Editing a nanobody against a BolA family regulator

The target is a BolA family transcriptional regulator from Gammaproteobacteria: MSIQQSINASLKESFNPTELIIKNQSHLHKNHDEYRENSHFSVTIVSKCFEGISRINRHKMVYNSLRALLKKNIHALKIKAMTPQEYS

The starting nanobody, numbered sequentially along its chain, is: QVQLQESGGGLVQPGGSLRLSCAASGSFTFLNFMGWYRQAPGKQREQVATIFKNGTAFYADSVKGRFTISRDNAKNTVYLQMNSLKPEDTAVYYCNANYREPGSRADLSWGQGTQVTVSS

Every structure and binding effect here is a prediction from computer models, not a measurement.

The first round makes two edits to the binder, L31I in CDR1 and N54D in CDR2. L31 has no stable contact with the target, and N54 only grazes the target's N64 and R67. The pair comes out ahead in the prediction and becomes the baseline. I31 still makes no stable contact, while D54 forms a salt bridge with R67, and the binder's R100 loses its salt bridge to the target's E13. The new charge pair could be helping, but the two edits arrive together, so neither can claim the gain.

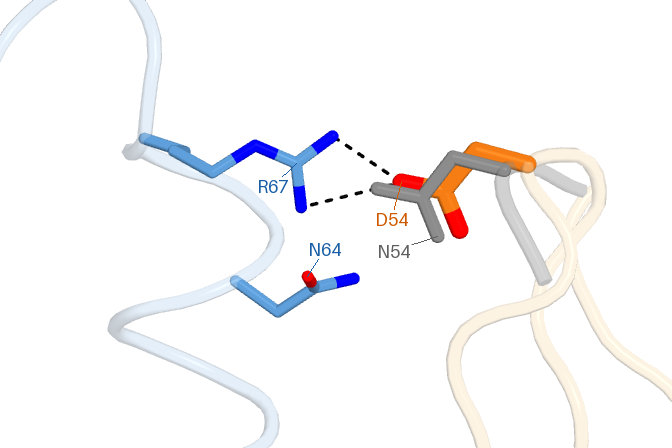
N54D beside the target's N64 and R67, with the old side chain in gray, the new one in orange and target residues in blue. Only one of the repeated predictions is pictured each time, with dashes for its possible hydrogen bonds; only those that persist from model to model count as bonds in the text.

Next is T56I, at a CDR2 threonine that rests against the target's N64. Predicted binding is unchanged, so T56 stays. Isoleucine keeps that contact. Elsewhere, the binder's N32 and F52 reach the target's S14 and F15, while its F33 lets go of M61. Threonine and isoleucine both branch close to the backbone, which may let them fit similarly.

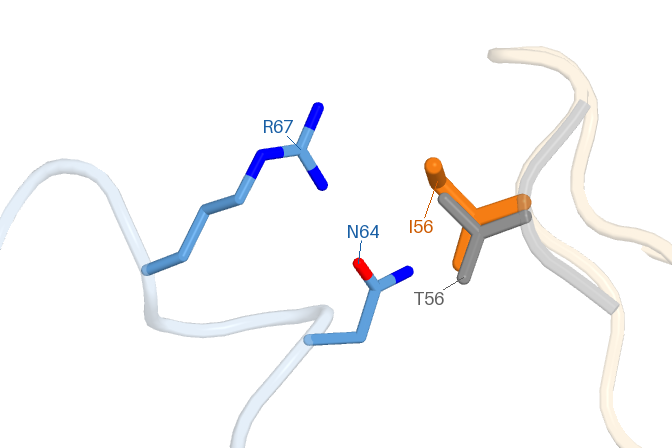
T56I with the target's N64 and R67.

T56A trims the same N64-facing threonine to a methyl group. Again the prediction is level, and the baseline holds. Alanine hardly reaches N64, and the contacts of the binder's N32, F52 and F33 shift much as before. Packing from position 56 seems to contribute little.

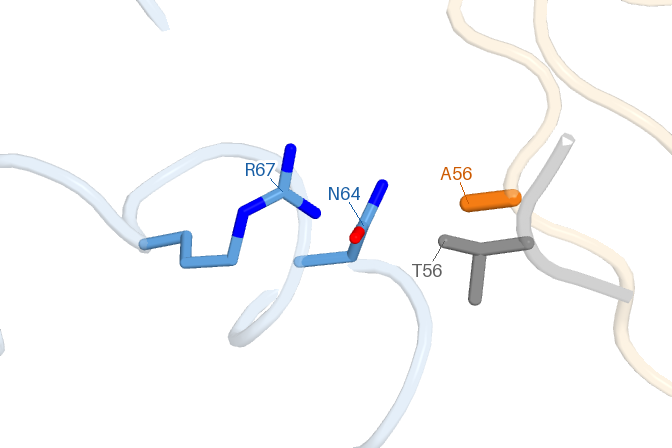
T56A with the target's N64 and R67.

The following round pairs D54W with F58L in CDR2. D54 holds the salt bridge to the target's R67, and F58 lies across its K60, M61 and N64. The result is an equally good predicted binder and is not adopted. W54 packs against N64 and R67, while L58 keeps K60 and M61 but falls short of N64. Either both edits are tolerated, or added bulk at one site offsets lost bulk at the other.

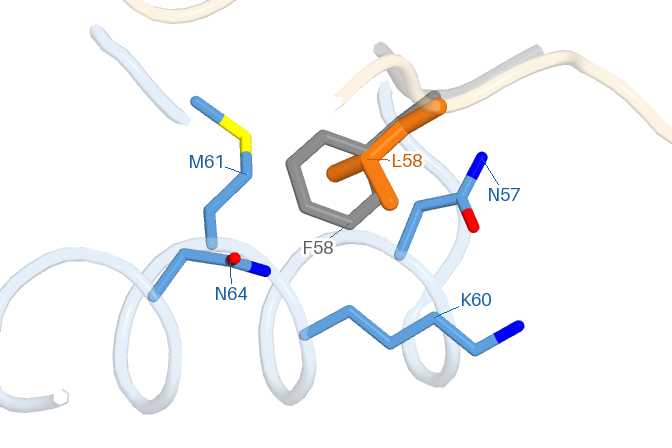
F58L with the target's N57, K60, M61 and N64.

T56L returns to the threonine against the target's N64. The predicted effect is negative, and the edit is dropped. Leucine still packs on N64, so the contacts don't explain the loss. Since isoleucine and alanine are tolerated, leucine's shape, with its branch farther from the backbone, is a likelier cause than size or greasiness.

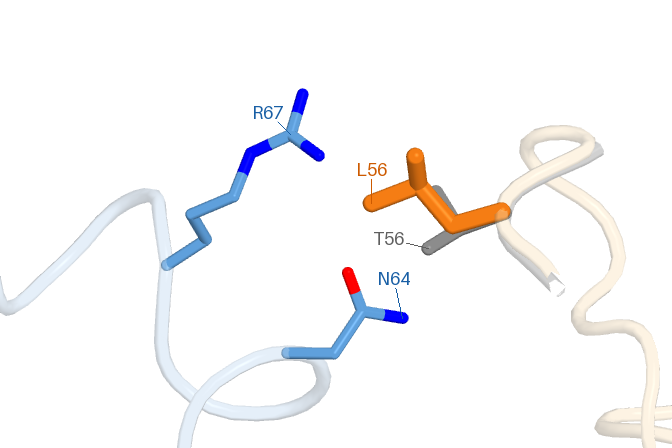
T56L with the target's N64 and R67.

D54G removes the side chain that pairs with the target's R67. Predicted binding holds steady, and D54 is retained. Glycine makes no lasting contact, and the binder's F33 slips off the target's M61. The salt bridge looks dispensable, perhaps because water competes well for charges at the edge of an interface.

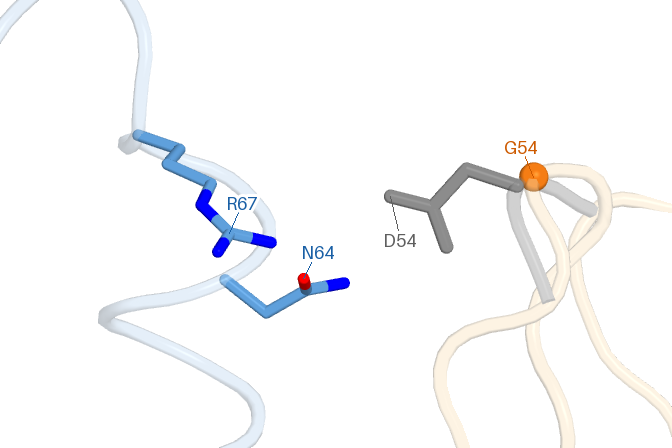
D54G with the target's N64 and R67.

In CDR3, R105P replaces an arginine that packs on the target's N16 and hydrogen-bonds to it. The variant ties with the baseline in the prediction and is set aside. Proline only brushes N16, suggesting that the arginine's contacts are worth little.

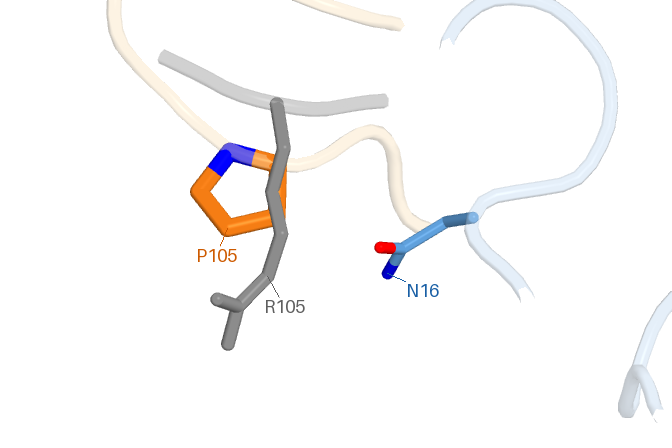
R105P with the target's N16.

F30L shrinks a CDR1 ring that leans on the target's E13. The predicted effect is neutral, so F30 remains. Leucine makes only glancing contact with E13. A charged glutamate offers a nonpolar ring little to bury, which may be why the loss goes unnoticed.

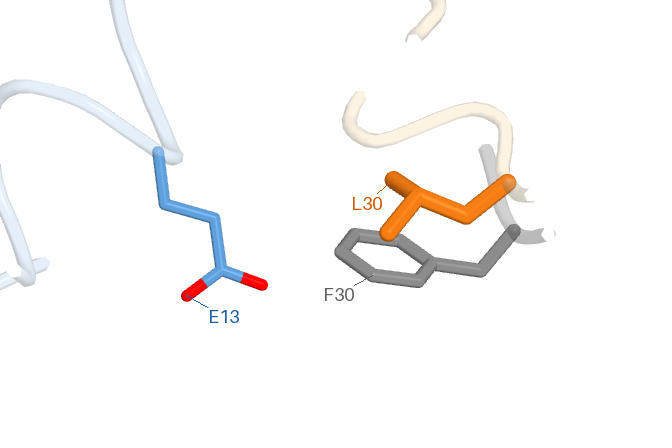
F30L with the target's E13.

F33W enlarges another CDR1 ring, one that packs against the target's F15, C49 and M61. Predicted binding is improved, and W33 joins the baseline. Tryptophan keeps C49, gives up F15 and M61, and hydrogen-bonds to the backbone of S14. The binder's T56 also gains a hydrogen bond to the target's R67, and its A106 settles against E13. The likely advantage is the indole NH, which lets an aromatic side chain donate a hydrogen bond as phenylalanine cannot.

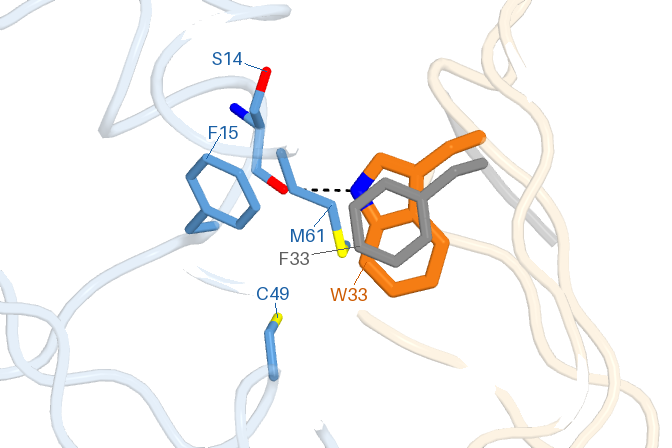
F33W with the target's S14, F15, C49 and M61.

D54N puts the original asparagine back in place of the aspartate bridging to the target's R67. The prediction shows no real difference, and D54 stays. Asparagine only skims N64 and R67. This casts more doubt on the salt bridge as the source of the first round's gain, though it doesn't establish I31 as the cause.

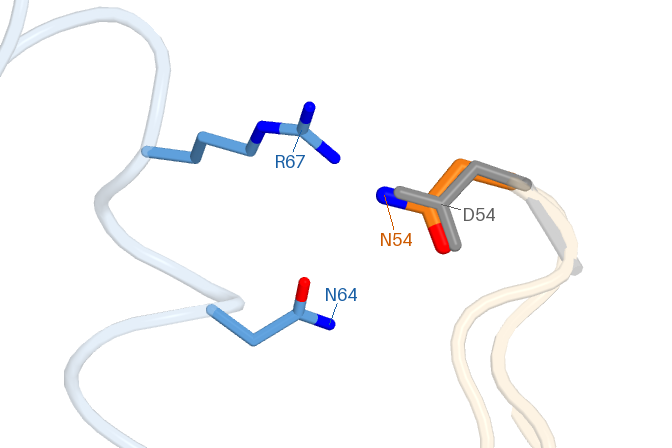
D54N with the target's N64 and R67.

N98M changes a CDR3 asparagine that sits against the target's S14 and hydrogen-bonds to its backbone. This variant is a better predicted binder and takes over as the baseline. Methionine loses the hydrogen bond but spreads across S14, F15, N16 and C49, and the binder's L108 now meets C49 too. A long, flexible side chain probably fills this partly nonpolar patch better than a short amide.

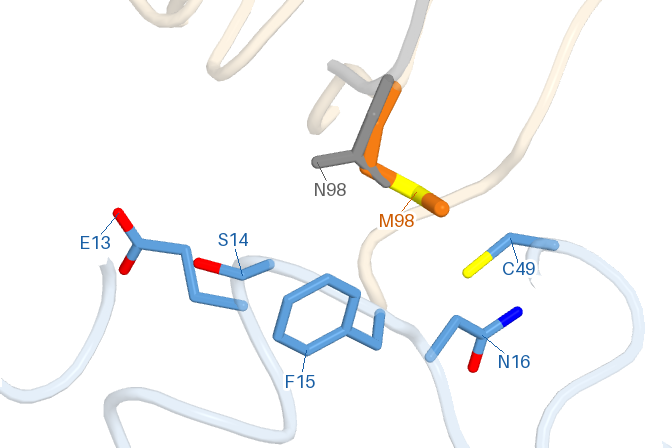
N98M with the target's E13, S14, F15, N16 and C49.

F30Y and L108Q come together, altering the CDR1 ring on the target's E13 and the CDR3 leucine on its C49. Predicted binding is about the same, and neither edit is kept. Y30 has no steady partner, whereas Q108 still packs against C49. Position 108 apparently can make that contact without being strictly hydrophobic.

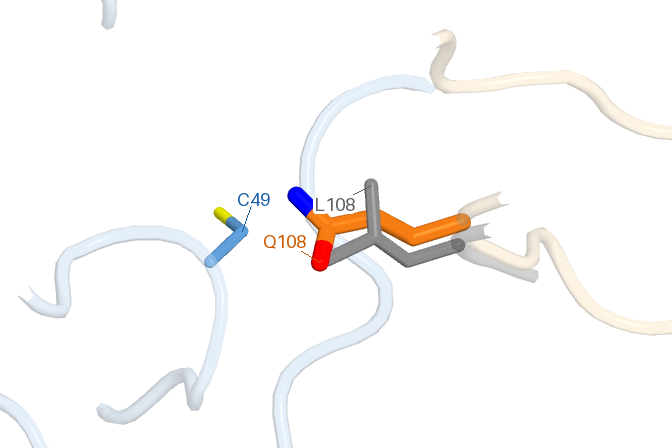
L108Q with the target's C49.

Another round combines F30L with A106S. Both old residues touch the target's E13, and A106, in CDR3, also hydrogen-bonds to N16 through its backbone. The pair comes out even in the prediction, leaving the baseline in place. L30 packs on E13 this time, and the binder's N32 meets the target's S14. S106 preserves alanine's contacts and adds a hydrogen bond to the E13 backbone, which may only repay the cost of taking its hydroxyl out of water.

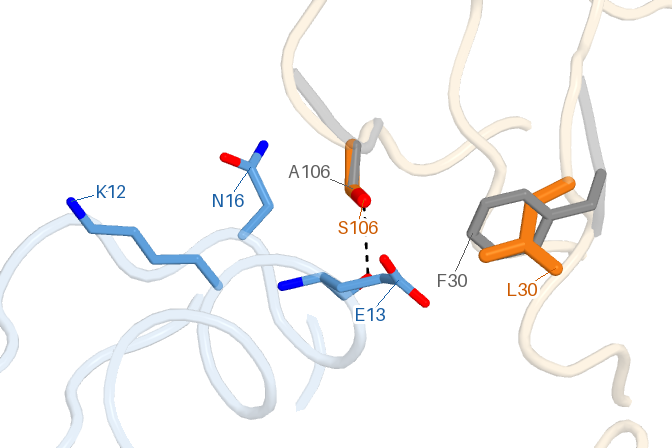
A106S and F30L with the target's K12, E13 and N16.

Then come F52L in CDR2 and R100K in CDR3. F52 packs against the target's F15 and M61, while R100 has only faint contact with E13. This design falls behind in the prediction and is discarded. L52 leaves both partners and merely grazes N64, and K100 has no stable contact. The binder's T50 and T56 also lose their packing on M61 and N64, respectively. Removing a ring from a hydrophobic patch is the more plausible cause, although neither edit is tested alone.

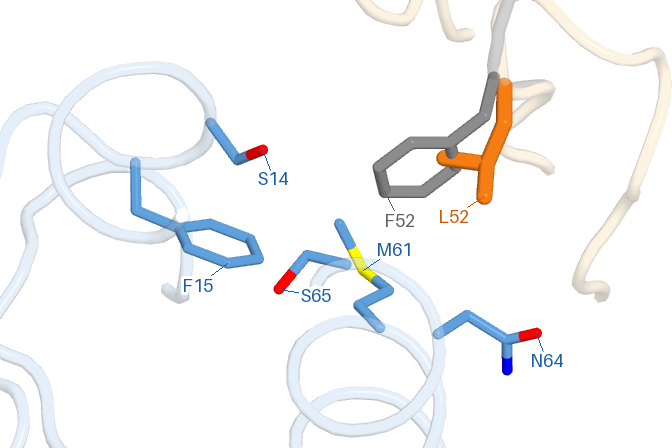
F52L with the target's S14, F15, M61, N64 and S65.

D54H edits an aspartate that, in the current baseline, only just reaches the target's N64 and R67. Predicted binding doesn't move, so the edit is not carried forward. Histidine finds no lasting contact, consistent with a permissive position at the margin of the interface.

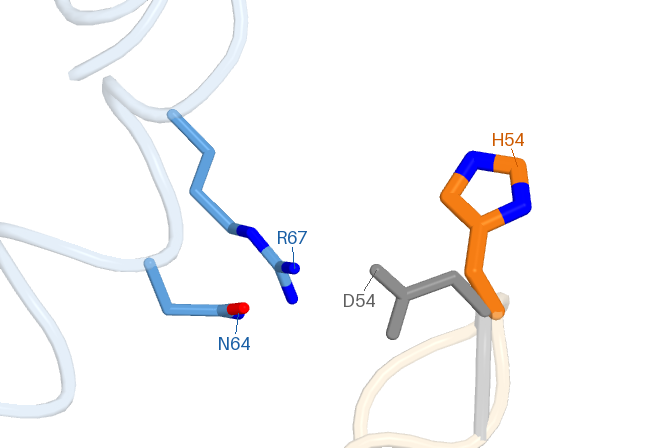
D54H with the target's N64 and R67.

F58P replaces the CDR2 ring spanning the target's K60, M61 and N64. It gives a poorer predicted binder, and F58 stays. Proline touches N57 and K60 but misses M61 and N64. Contacts shift widely: the binder's N32, W33 and F52 gain packing, while its F30, T56 and M98 lose some. Proline probably covers too little of the target's helix, and its rigid backbone may disturb the binder's strand.

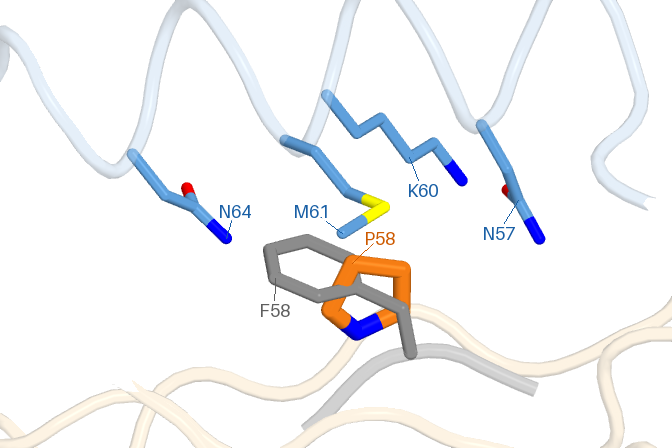
F58P with the target's N57, K60, M61 and N64.

R105M revisits the CDR3 arginine that hydrogen-bonds to the target's N16. Predicted binding is unchanged, and the baseline stands. Methionine lightly touches K12 and N16. As with proline, losing the charge and the hydrogen bond seems to cost little.

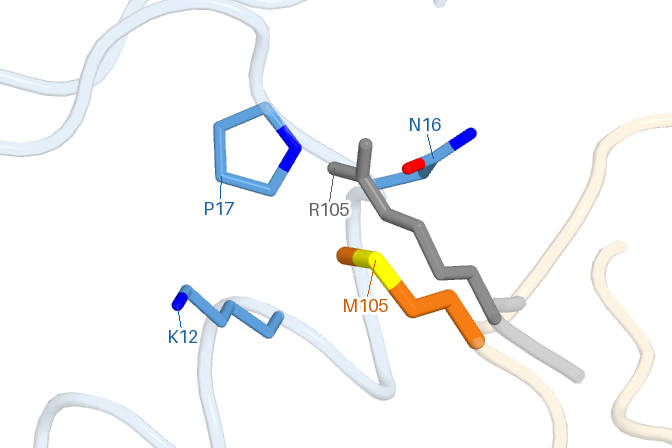
R105M with the target's K12, N16 and P17.

F30N and M98K change the ring on the target's E13 and the methionine covering its S14, F15, N16 and C49. The predicted effect is neutral, and neither is adopted. N30 scarcely contacts E13. K98 still packs on S14, F15 and N16 and adds a hydrogen bond to N16, but both it and the binder's L108 lose C49. Lysine's long carbon chain may stand in for methionine, hinting that reach is what matters here.

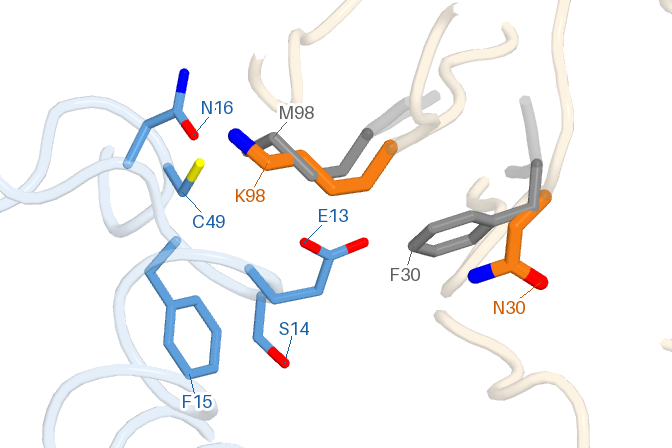
M98K and F30N with the target's E13, S14, F15, N16 and C49.

The best design carries L31I, F33W, N54D and N98M. It comes out far ahead of the start in the prediction, with a confidently modelled interface: QVQLQESGGGLVQPGGSLRLSCAASGSFTFINWMGWYRQAPGKQREQVATIFKDGTAFYADSVKGRFTISRDNAKNTVYLQMNSLKPEDTAVYYCNAMYREPGSRADLSWGQGTQVTVSS

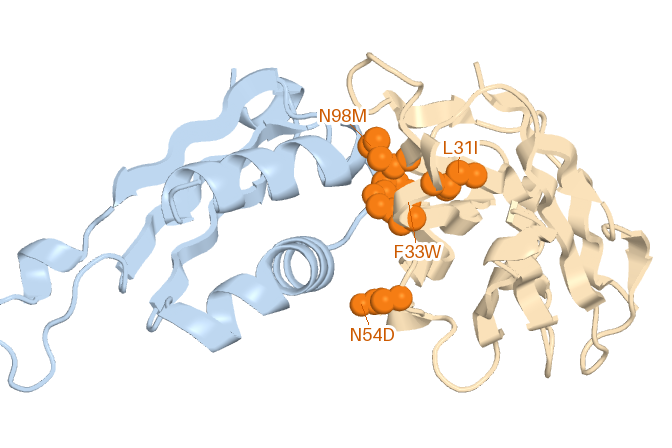
The whole final complex, with the target in pale blue, the binder in pale orange and side chains that differ from the start as orange spheres.

The predictions favor a binder that covers the target's S14, F15, C49 and M61. The clearest gains come from tryptophan at binder position 33, which combines packing with a hydrogen bond to the target's backbone, and from a long side chain such as methionine at 98. They also favor keeping phenylalanine at 52, against F15 and M61, and a sizeable nonpolar residue at 58, over K60 and M61, though the evidence for F52 and for tolerating L58 comes from paired edits. The binder's Y37, Q47 and Y59 hold the target's G52, I53 and N57 in the model, but their importance is untested.

Binder positions 30, 54 and 105 accept varied side chains, and polar contacts to the target's E13, N16 and R67 show no clear predicted benefit of their own. The changes to avoid are leucine at 56, proline at 58, and leucine at 52 together with lysine at 100.